Client: The target is an Enterococcus toxin of the HicA family, from a type II toxin-antitoxin system. Its sequence is: MVKNDKLYDKIKRSPNNTSFIDLKKLLEYYGFIVKNRTGGSHYTVTHPKIDFPIKPLAKHSPVKRPYVKDFLNWIDEVKED

The starting antibody Fv, numbered sequentially along each chain, is: VH: QVQLTESGPGLVAPSQSLSITCTVSGFSLTTGSVHWVRQPPGKGLEWLVVIYSDDTKYYNSALKSRLSISKDNSKSQVFLKMNSLQTDDTAMYYCARLGRNYYWGQGTTLTVSS VL: DIELTQSPATLSVTPGDSVSLSCRASQSIYDRLHWYQQKSHESPRLLIKYASELVSGIPSRFSGSGSGTDFTLSINSVETEDFGMYFCQQSAQYPLTFGGGTKLEIK

Structure prediction before any mutation:
């Protein structure tokens, strides 16, 4: 099991306690592009190969649970392929 | 290979309920999401709903009051239910996998007629 | 809801002609615009994703361009198998929405 599979499992078990840094690391490992285009507190998240709605990610720890769940579901989409 | 196959009742009377099943293979419902889309005869496509691996759902708000979606991961099945059918619900109903690659079922026709 | 307006509604062409189909979004959808072909009694077939990315297995005579609100599907030298309906679809937000379509028919 690779290092980032452990991070995925950690976040999935405790979505209420997910730091922005950990979520960003996991997203980038799966090929997501996480950018701060405005210099503010929100990041845009995209992926070159899978389709999902635009959802800004706030630079805030812990990340709100509904956001963590959405991003984990989109990571699952990448992992399924 | 990813495959999706819709099955449903074909003909239903107005005011009754639709229940259609999407049977999937080549991917797991524990990780992959499934969408439902319909197409009235000779018309365009209308997105209905998506269900994600963790059972999170997003509905087309215009139809949300009449739609429900569920799944059985072990049977690889997704279920769409629509209540209070009217004649303008007559359409081809597709389930689709819209992930890295896009796969559509062949569709199942629903006719709502008295 | 994001509305997609396709034009023209119908294009009548001779095989060998080159054509462009337009899709216009009611608000910016960035590059979240996808193009489908649909032939009679068939499921939609994805041609282009993210405005310009040709899907594996689709002939190179198909191409896409645009971003924001204005998008174009181009077919260079139409072949007889290309006749049918073409739809655009946005994925920038739920509900996912489709354009009304352009019918490509033989002249």
């Amino acid at each position: 099991m690779v290092k980032n599979d452990k991070l995925y499992d950690k976040i999935k078990r405790s979505p209420n306690n997910t730091s922005f840094i950990d979520l960003k690391k996991l997203l980038e490992y799966y090929g997501f592009i996480v950018k701060n285009r405005t210099g503010g507190s929100h990041y845009t998240v995209t992926h070159p190969k899978i389709d999902f709605p635009i959802k800004p990610l706030a630079k805030h720890s812990p990340v709100k649970r509904p956001y963590v769940k959405d991003f984990l579901n989109w990571i699952d989409e990448v992992k399924e392929d | 290979q990813v495959q999706l196959t819709e099955s449903g009742p074909g003909l239903v009377a107005p005011s009754q309920s639709l229940s259609i099943t999407c049977t999937v293979s080549g991917f797991s419902l524990t990780t992959g999401s499934v969408h439902w889309v319909r197409q009235p005869p000779g018309k365009g496509l209308e997105w209905l709903v998506v269900i994600y691996s963790d059972d999170t759902k997003y509905y087309n708000s215009a139809l949300k009051s009449r739609l429900s979606i569920s799944k059985d991961n072990s049977k690889s099945q997704v279920f769409l239910k629509m209540n209070s059918l009217q004649t303008d619900d007559t359409a081809m109903y597709y389930c689709a996998r819209l992930g890295r690659n896009y796969y559509w079922g062949q569709g199942t026709t629903l006719t709502v007629s008295s | 809801d994001i509305e997609l307006t396709q034009s023209p509604a119908t294009l009548s062409v001779t095989p060998g002609d080159s054509v462009s189909l337009s899709c216009r979004a009611s608000q910016s959808i960035y590059d979240r615009l996808h193009w489908y072909q649909q032939k009679s009694h068939e499921s939609p077939r994805l041609l282009i994703k993210y405005a310009s990315e040709l899907v594996s297995g689709i002939p190179s005579r198909f191409s896409g361009s645009g971003s924001g609100t204005d998008f174009t599907l181009s077919i260079n030298s139409v072949e007889t198998e290309d006749f049918g309906m073409y739809f655009c679809q946005q994925s920038a937000q739920y509900p996912l929405t489709f354009g009304g379509g352009t019918k490509l028919e033989i002249k």

Where is the site?

Consultant: It spans the target's loop from H47 to I54 and its helical stretch from K69 to E80, ending at D81. All structures and outcomes here come from modelling, so they are plausible but untested.

Client: What do heavy-chain T31Y and G32K in CDR-H1 do, with light-chain A92L in CDR-L3?

Consultant: The variant comes out ahead in the prediction and becomes the working design. Where glycine offered little, K32 forms a salt bridge with the target's D81 and hydrogen bonds to its E77 and K79 backbone. Y31 gives up threonine's hydrogen bond to E80 but packs against D76 and K79. L92 keeps a backbone bond to target I54 and adds packing there. Charge pairing and fuller packing probably help, though their shares are unclear.

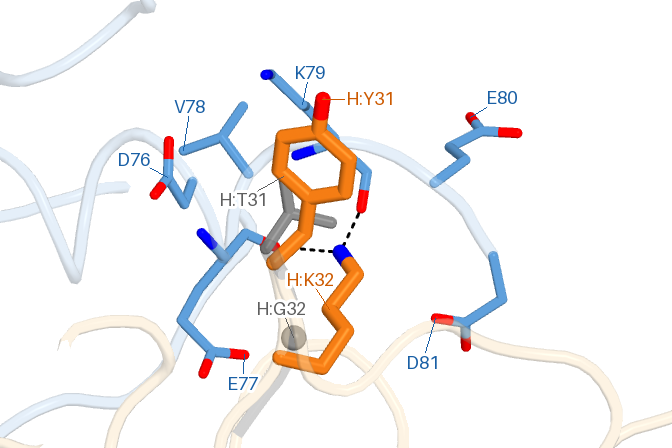
Heavy-chain G32K and T31Y beside target D76 to D81, with old side chains gray, new ones orange and target residues blue. Each close-up shows one of several predicted models, with close polar atoms joined by dashes; the description keeps to bonds found in a majority of the models.

Client: And heavy-chain S33R with D54W, in CDR-H1 and CDR-H2?

Consultant: The pair is expected to enhance affinity, and both are carried forward. Serine hydrogen bonded to target E77; R33 makes a salt bridge there and also reaches F52 and the D51 backbone, linking helix and loop. W54 sacrifices aspartate's salt bridge with K69, but its broad ring lies against K12, K69, L72, N73 and D76, hydrogen bonding to D76.

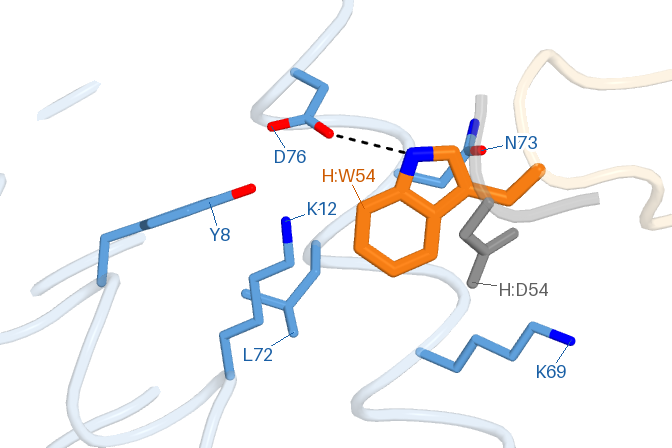
Heavy-chain D54W with target K12, K69, L72, N73 and D76.

Client: What about heavy-chain R100Y in CDR-H3 with light-chain S91Y in CDR-L3?

Consultant: That ranks far lower. Y100 still rests against target K49 and I50 but cannot replace arginine's salt bridge with D81. Y91 presses on D51 where serine hydrogen bonded. The binder shifts, and heavy-chain K32 loses D81 too, so weaker pairing with these acids is a likely cause.

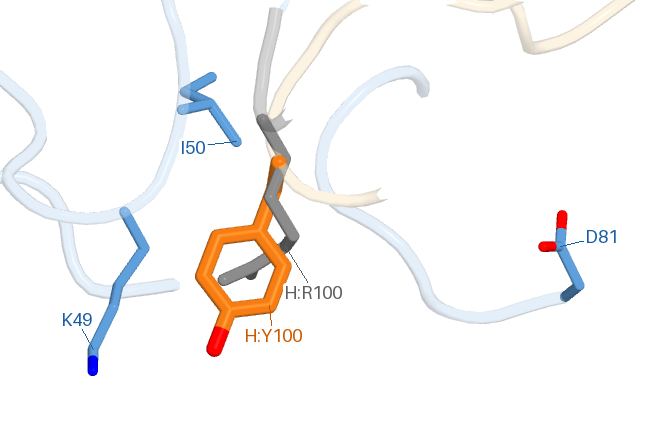
Heavy-chain R100Y near target K49, I50 and D81.

Client: Suppose we combine heavy-chain Y52D in CDR-H2 with light-chain Y30F in CDR-L1 and S91F?

Consultant: The combination is computed to be strongly unfavorable, with no reliable placement on the target. Heavy-chain Y52 had packed against target N73 and W74, while light-chain Y30 and S91 hydrogen bonded to R37 and D51. Phenylalanine cannot make those bonds, and aspartate may suit this acid-rich helix poorly.

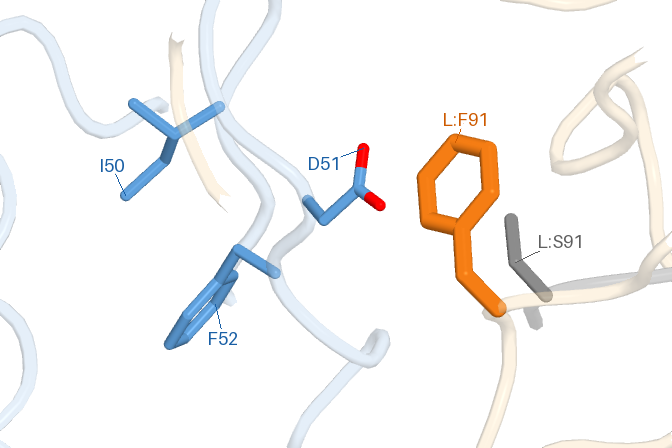
Light-chain S91F beside target I50, D51 and F52.

Client: How do heavy-chain R33Y and Y52K fare?

Consultant: They fall far behind in the prediction, and the binding position becomes uncertain. Tyrosine cannot reproduce R33's salt bridge with target E77, and lysine puts a charge where a ring met W74. Either could be responsible.

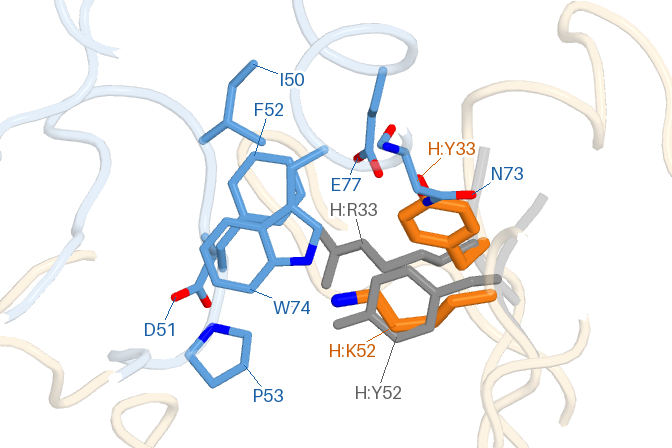
Heavy-chain R33Y and Y52K, overlaid on the earlier pose, near target F52, W74 and E77.

Client: And heavy-chain R33D with light-chain R32W in CDR-L1 and Y50I in CDR-L2?

Consultant: These are expected to reduce affinity sharply, and no dependable complex emerges. All the original residues bonded to target D51, light-chain R32 through a salt bridge. Aspartate at heavy-chain 33 would also face E77, probably replacing attraction with repulsion.

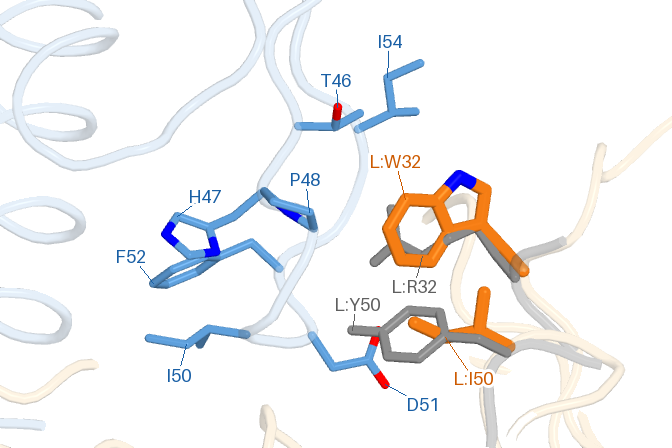
Light-chain R32W and Y50I, overlaid on the earlier pose, by target D51 and F52.

Client: What if heavy-chain R100Y is paired with light-chain R32K?

Consultant: The variant ranks much lower. It sits differently, and Y100 again lacks the salt bridge to target D81. Light-chain K32 keeps its charge yet only brushes H47 and P48, losing arginine's bonds to D51 and the F52 backbone. Charge alone may not replace arginine's reach and branched hydrogen-bonding group.

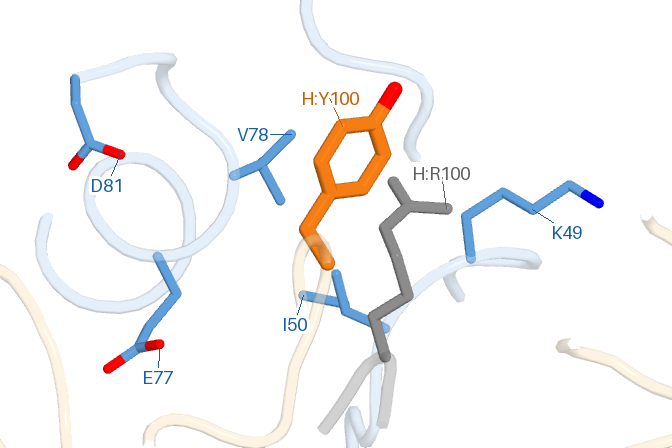
Heavy-chain R100Y with target K49, I50, E77, V78 and D81.

Client: How about heavy-chain R100Q and Y102S, both in CDR-H3?

Consultant: They are computed to be highly unfavorable. In a shifted complex, neutral Q100 bonds to the target's V78 backbone instead of pairing with D81. S102 makes no lasting contact, apparently too short to reach D51, which tyrosine both touched and hydrogen bonded.

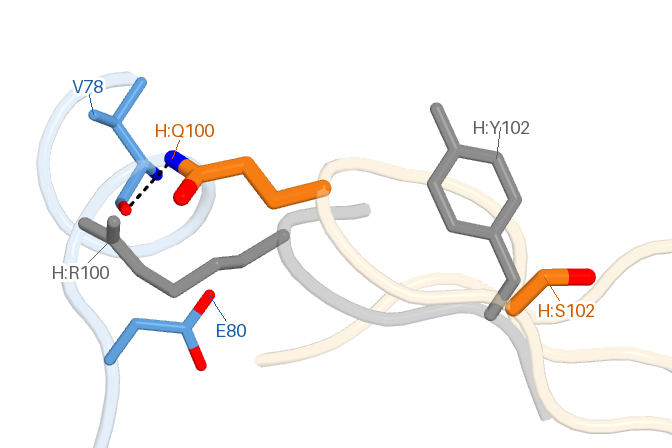
Heavy-chain R100Q and Y102S near target V78 and E80, with the old binder overlaid on the new pose.

Client: What happens with heavy-chain Y52N and light-chain L92Y?

Consultant: The design comes out well behind in the prediction, without a trustworthy placement. Asparagine offers less surface than tyrosine to target N73 and W74, and a ring may fit against I54 less well than leucine. Both explanations are tentative.

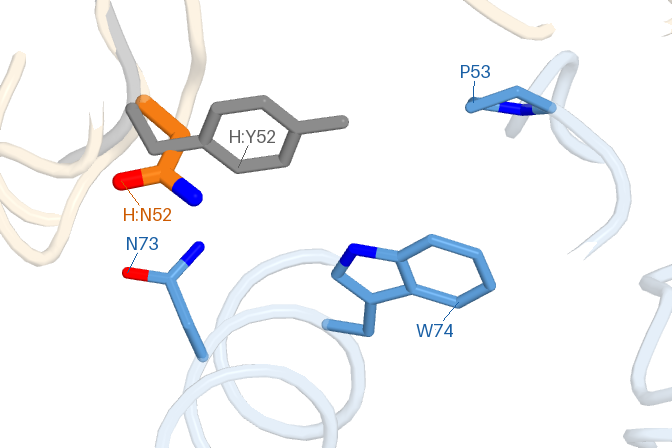
Heavy-chain Y52N, overlaid on the earlier pose, near target P53, N73 and W74.

Client: And heavy-chain T56W in CDR-H2 with light-chain L92W?

Consultant: A large reduction in affinity is expected, and the model cannot settle on an arrangement. T56 only grazed target K69 and D70, while L92 lay against I54. Tryptophan may crowd either spot.

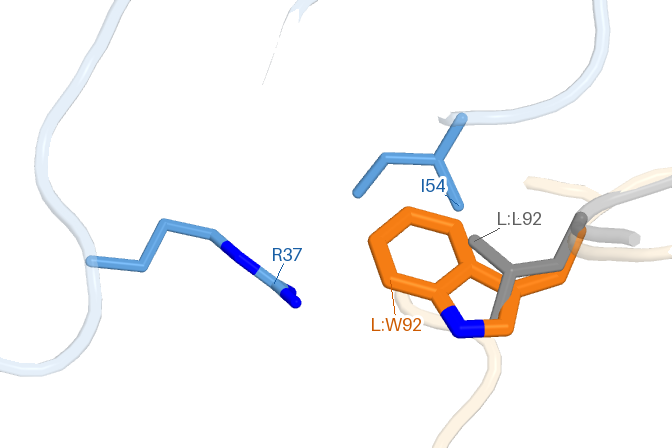
Light-chain L92W, overlaid on the earlier pose, beside target R37 and I54.

Client: What do heavy-chain W54Y and light-chain S91N give?

Consultant: The variant ranks about level, so the working design stays. Y54 covers less of the target than tryptophan but still packs against K12, N73 and D76, hydrogen bonding to K12 as well as D76. N91 preserves serine's hydrogen bond to D51. Each seems to retain its predecessor's role.

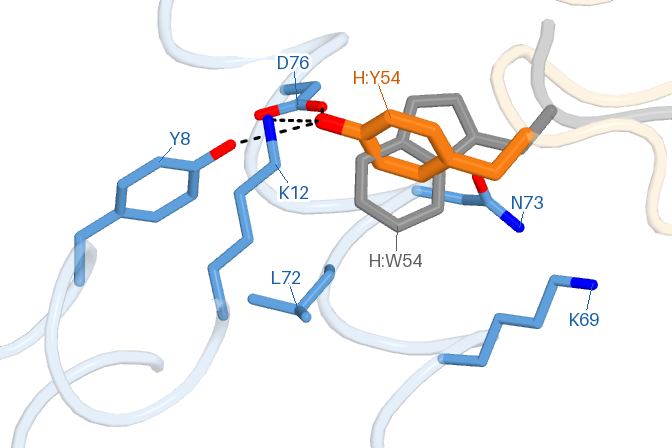
Heavy-chain W54Y among target K12, K69, L72, N73 and D76.

Client: What about light-chain Y50L with Y94F in CDR-L3?

Consultant: That pair ranks far lower. Y50 packed on target D51 and bonded to its backbone, whereas leucine merely skims P48 and K49. F94 loses tyrosine's contact with P53, and the binder shifts. Both substitutions remove a hydroxyl, which may matter along this loop.

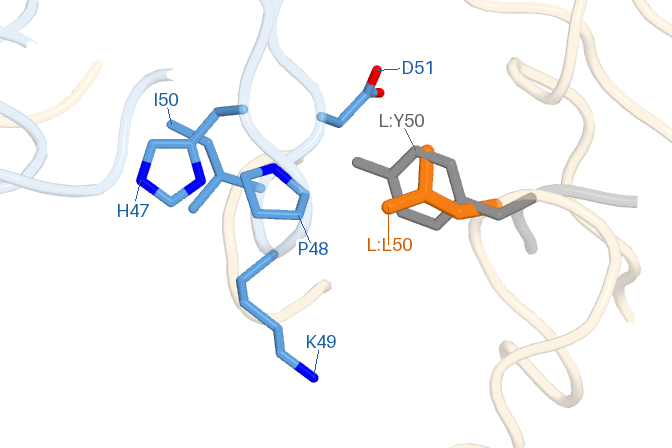
Light-chain Y50L beside the target loop from H47 to D51.

Client: And heavy-chain Y52M and G99S, the latter in CDR-H3, with light-chain Y50K?

Consultant: The computed effect is roughly neutral, and none is kept. M52 loses the packing on target N73 and W74, and S99 loses glycine's backbone bond to D51. Light-chain K50 bonds to the P48 backbone instead of D51's, perhaps preserving a hold on the loop. The contacts do not fully explain why the losses cost so little.

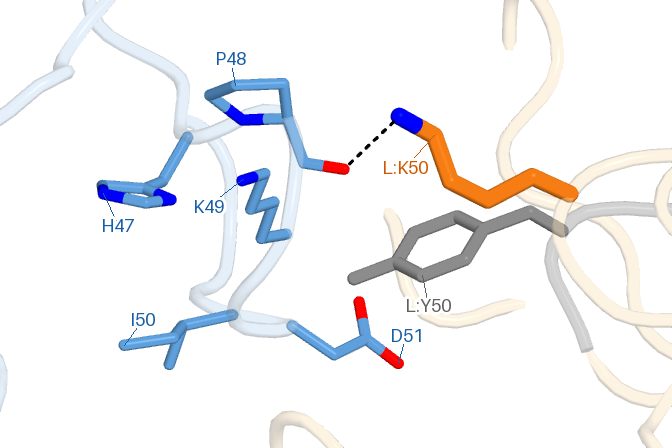
Light-chain Y50K alongside target H47 to D51.

Client: How do heavy-chain G99T and Y102H do with light-chain Y94F?

Consultant: They are expected to reduce affinity greatly. T99 trades the backbone bond to target D51 for a hydrogen bond to E77, H102 no longer holds D51, and F94 leaves P53. As the binder moves, heavy-chain K32 also loses D81. A loosened grip on the loop is a plausible cause.

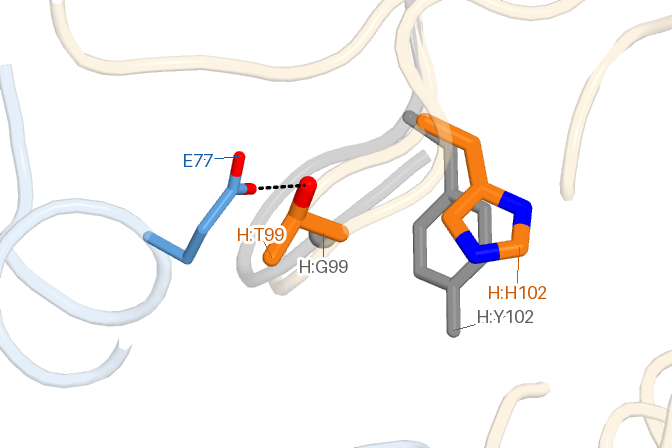
Heavy-chain G99T and Y102H near target E77, with the old binder overlaid on the new pose.

Client: What about light-chain Y30R and R32G?

Consultant: The variant lands far behind in the prediction, with no credible position. Glycine removes the side chain that bonded to target D51 and F52. Arginine at 30 could repel the target's R37, which tyrosine had hydrogen bonded.

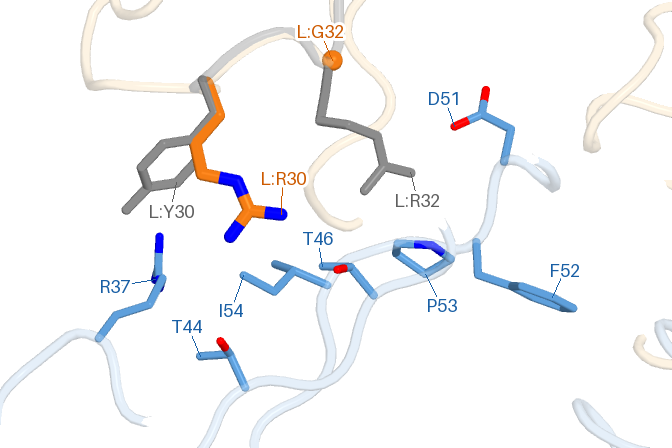
Light-chain R32G and Y30R, overlaid on the earlier pose, near target R37, D51 and F52.

Client: And heavy-chain S53F in CDR-H2 with light-chain Y50R and L92A?

Consultant: Expected affinity is essentially unchanged, so the working design stands. F53 exchanges serine's hydrogen bond to target N73 for packing on N73 and D76. R50 leaves D51 but bonds to the P48 and K49 backbone. A92 loses packing on I54 while retaining the backbone bond. Gains and losses may cancel.

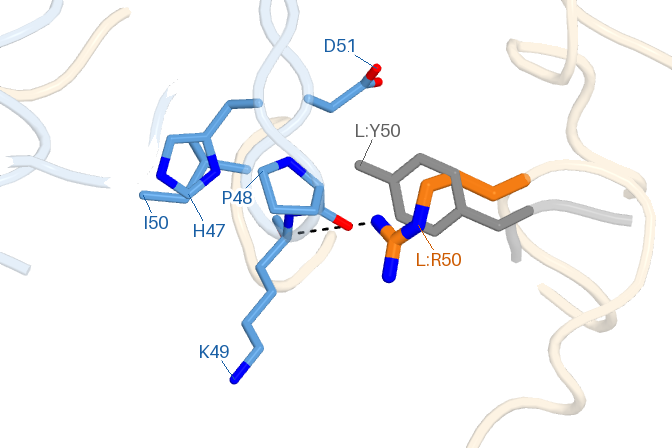
Light-chain Y50R next to target H47 to D51.

Client: What do light-chain Y30L and Q93I, in CDR-L1 and CDR-L3, do?

Consultant: They rank higher, and both are kept. L30 gives up tyrosine's hydrogen bond and packing with target R37. I93 lightly touches P53, as glutamine did, and both new side chains graze I54. Light-chain R32 loses its D51 salt bridge but gains a bond to the H47 backbone. Nonpolar neighbors may suit I54, though such faint contacts do not clearly explain the gain.

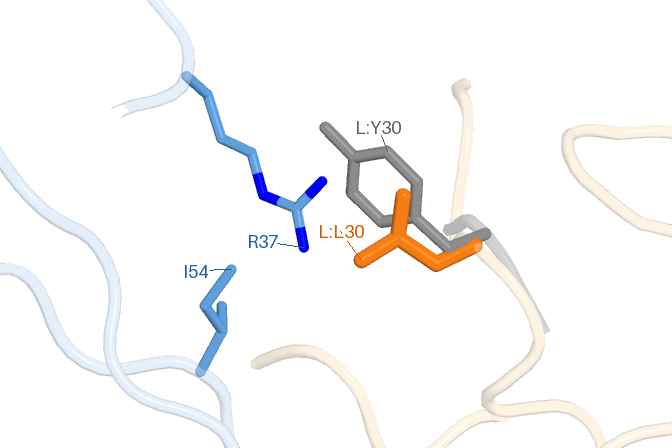
Light-chain Y30L with target R37 and I54.

Client: Which design is best overall?

Consultant: The one carrying heavy-chain T31Y, G32K, S33R and D54W with light-chain Y30L, A92L and Q93I. It ranks far higher than the start, and its modelled interface is confident. Its sequence is: VH: QVQLTESGPGLVAPSQSLSITCTVSGFSLTYKRVHWVRQPPGKGLEWLVVIYSWDTKYYNSALKSRLSISKDNSKSQVFLKMNSLQTDDTAMYYCARLGRNYYWGQGTTLTVSS VL: DIELTQSPATLSVTPGDSVSLSCRASQSILDRLHWYQQKSHESPRLLIKYASELVSGIPSRFSGSGSGTDFTLSINSVETEDFGMYFCQQSLIYPLTFGGGTKLEIK

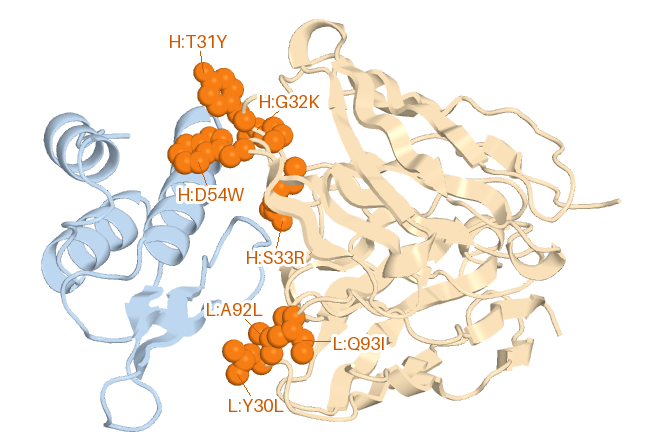
The final complex, with the target pale blue, the binder pale orange and side chains that differ from the start as orange spheres.

Client: So what does this target want from a binder?

Consultant: The predictions favor positive side chains facing its acidic end: lysine at heavy-chain 32 and arginine at 100 for D81, and arginine at 33 for E77. They favor a broad aromatic, tryptophan or tyrosine, at heavy-chain 54 against the helices.

Target D51 is best surrounded by hydrogen-bonding partners, including heavy-chain Y102, light-chain H34 and serine or asparagine at light-chain 91. The loop backbone is held by light-chain R32 and by tyrosine, lysine or arginine at light-chain 50. Moderate nonpolar side chains at light-chain 30, 92 and 93 appear to suit the area around I54, with light-chain Y94 against P53.

The predictions argue against replacing the interface arginines or heavy-chain Y102, against rings at light-chain 91 or 92, and against charged or small polar residues at heavy-chain 52. Since substitutions always came in groups, each preference for a single position remains an inference.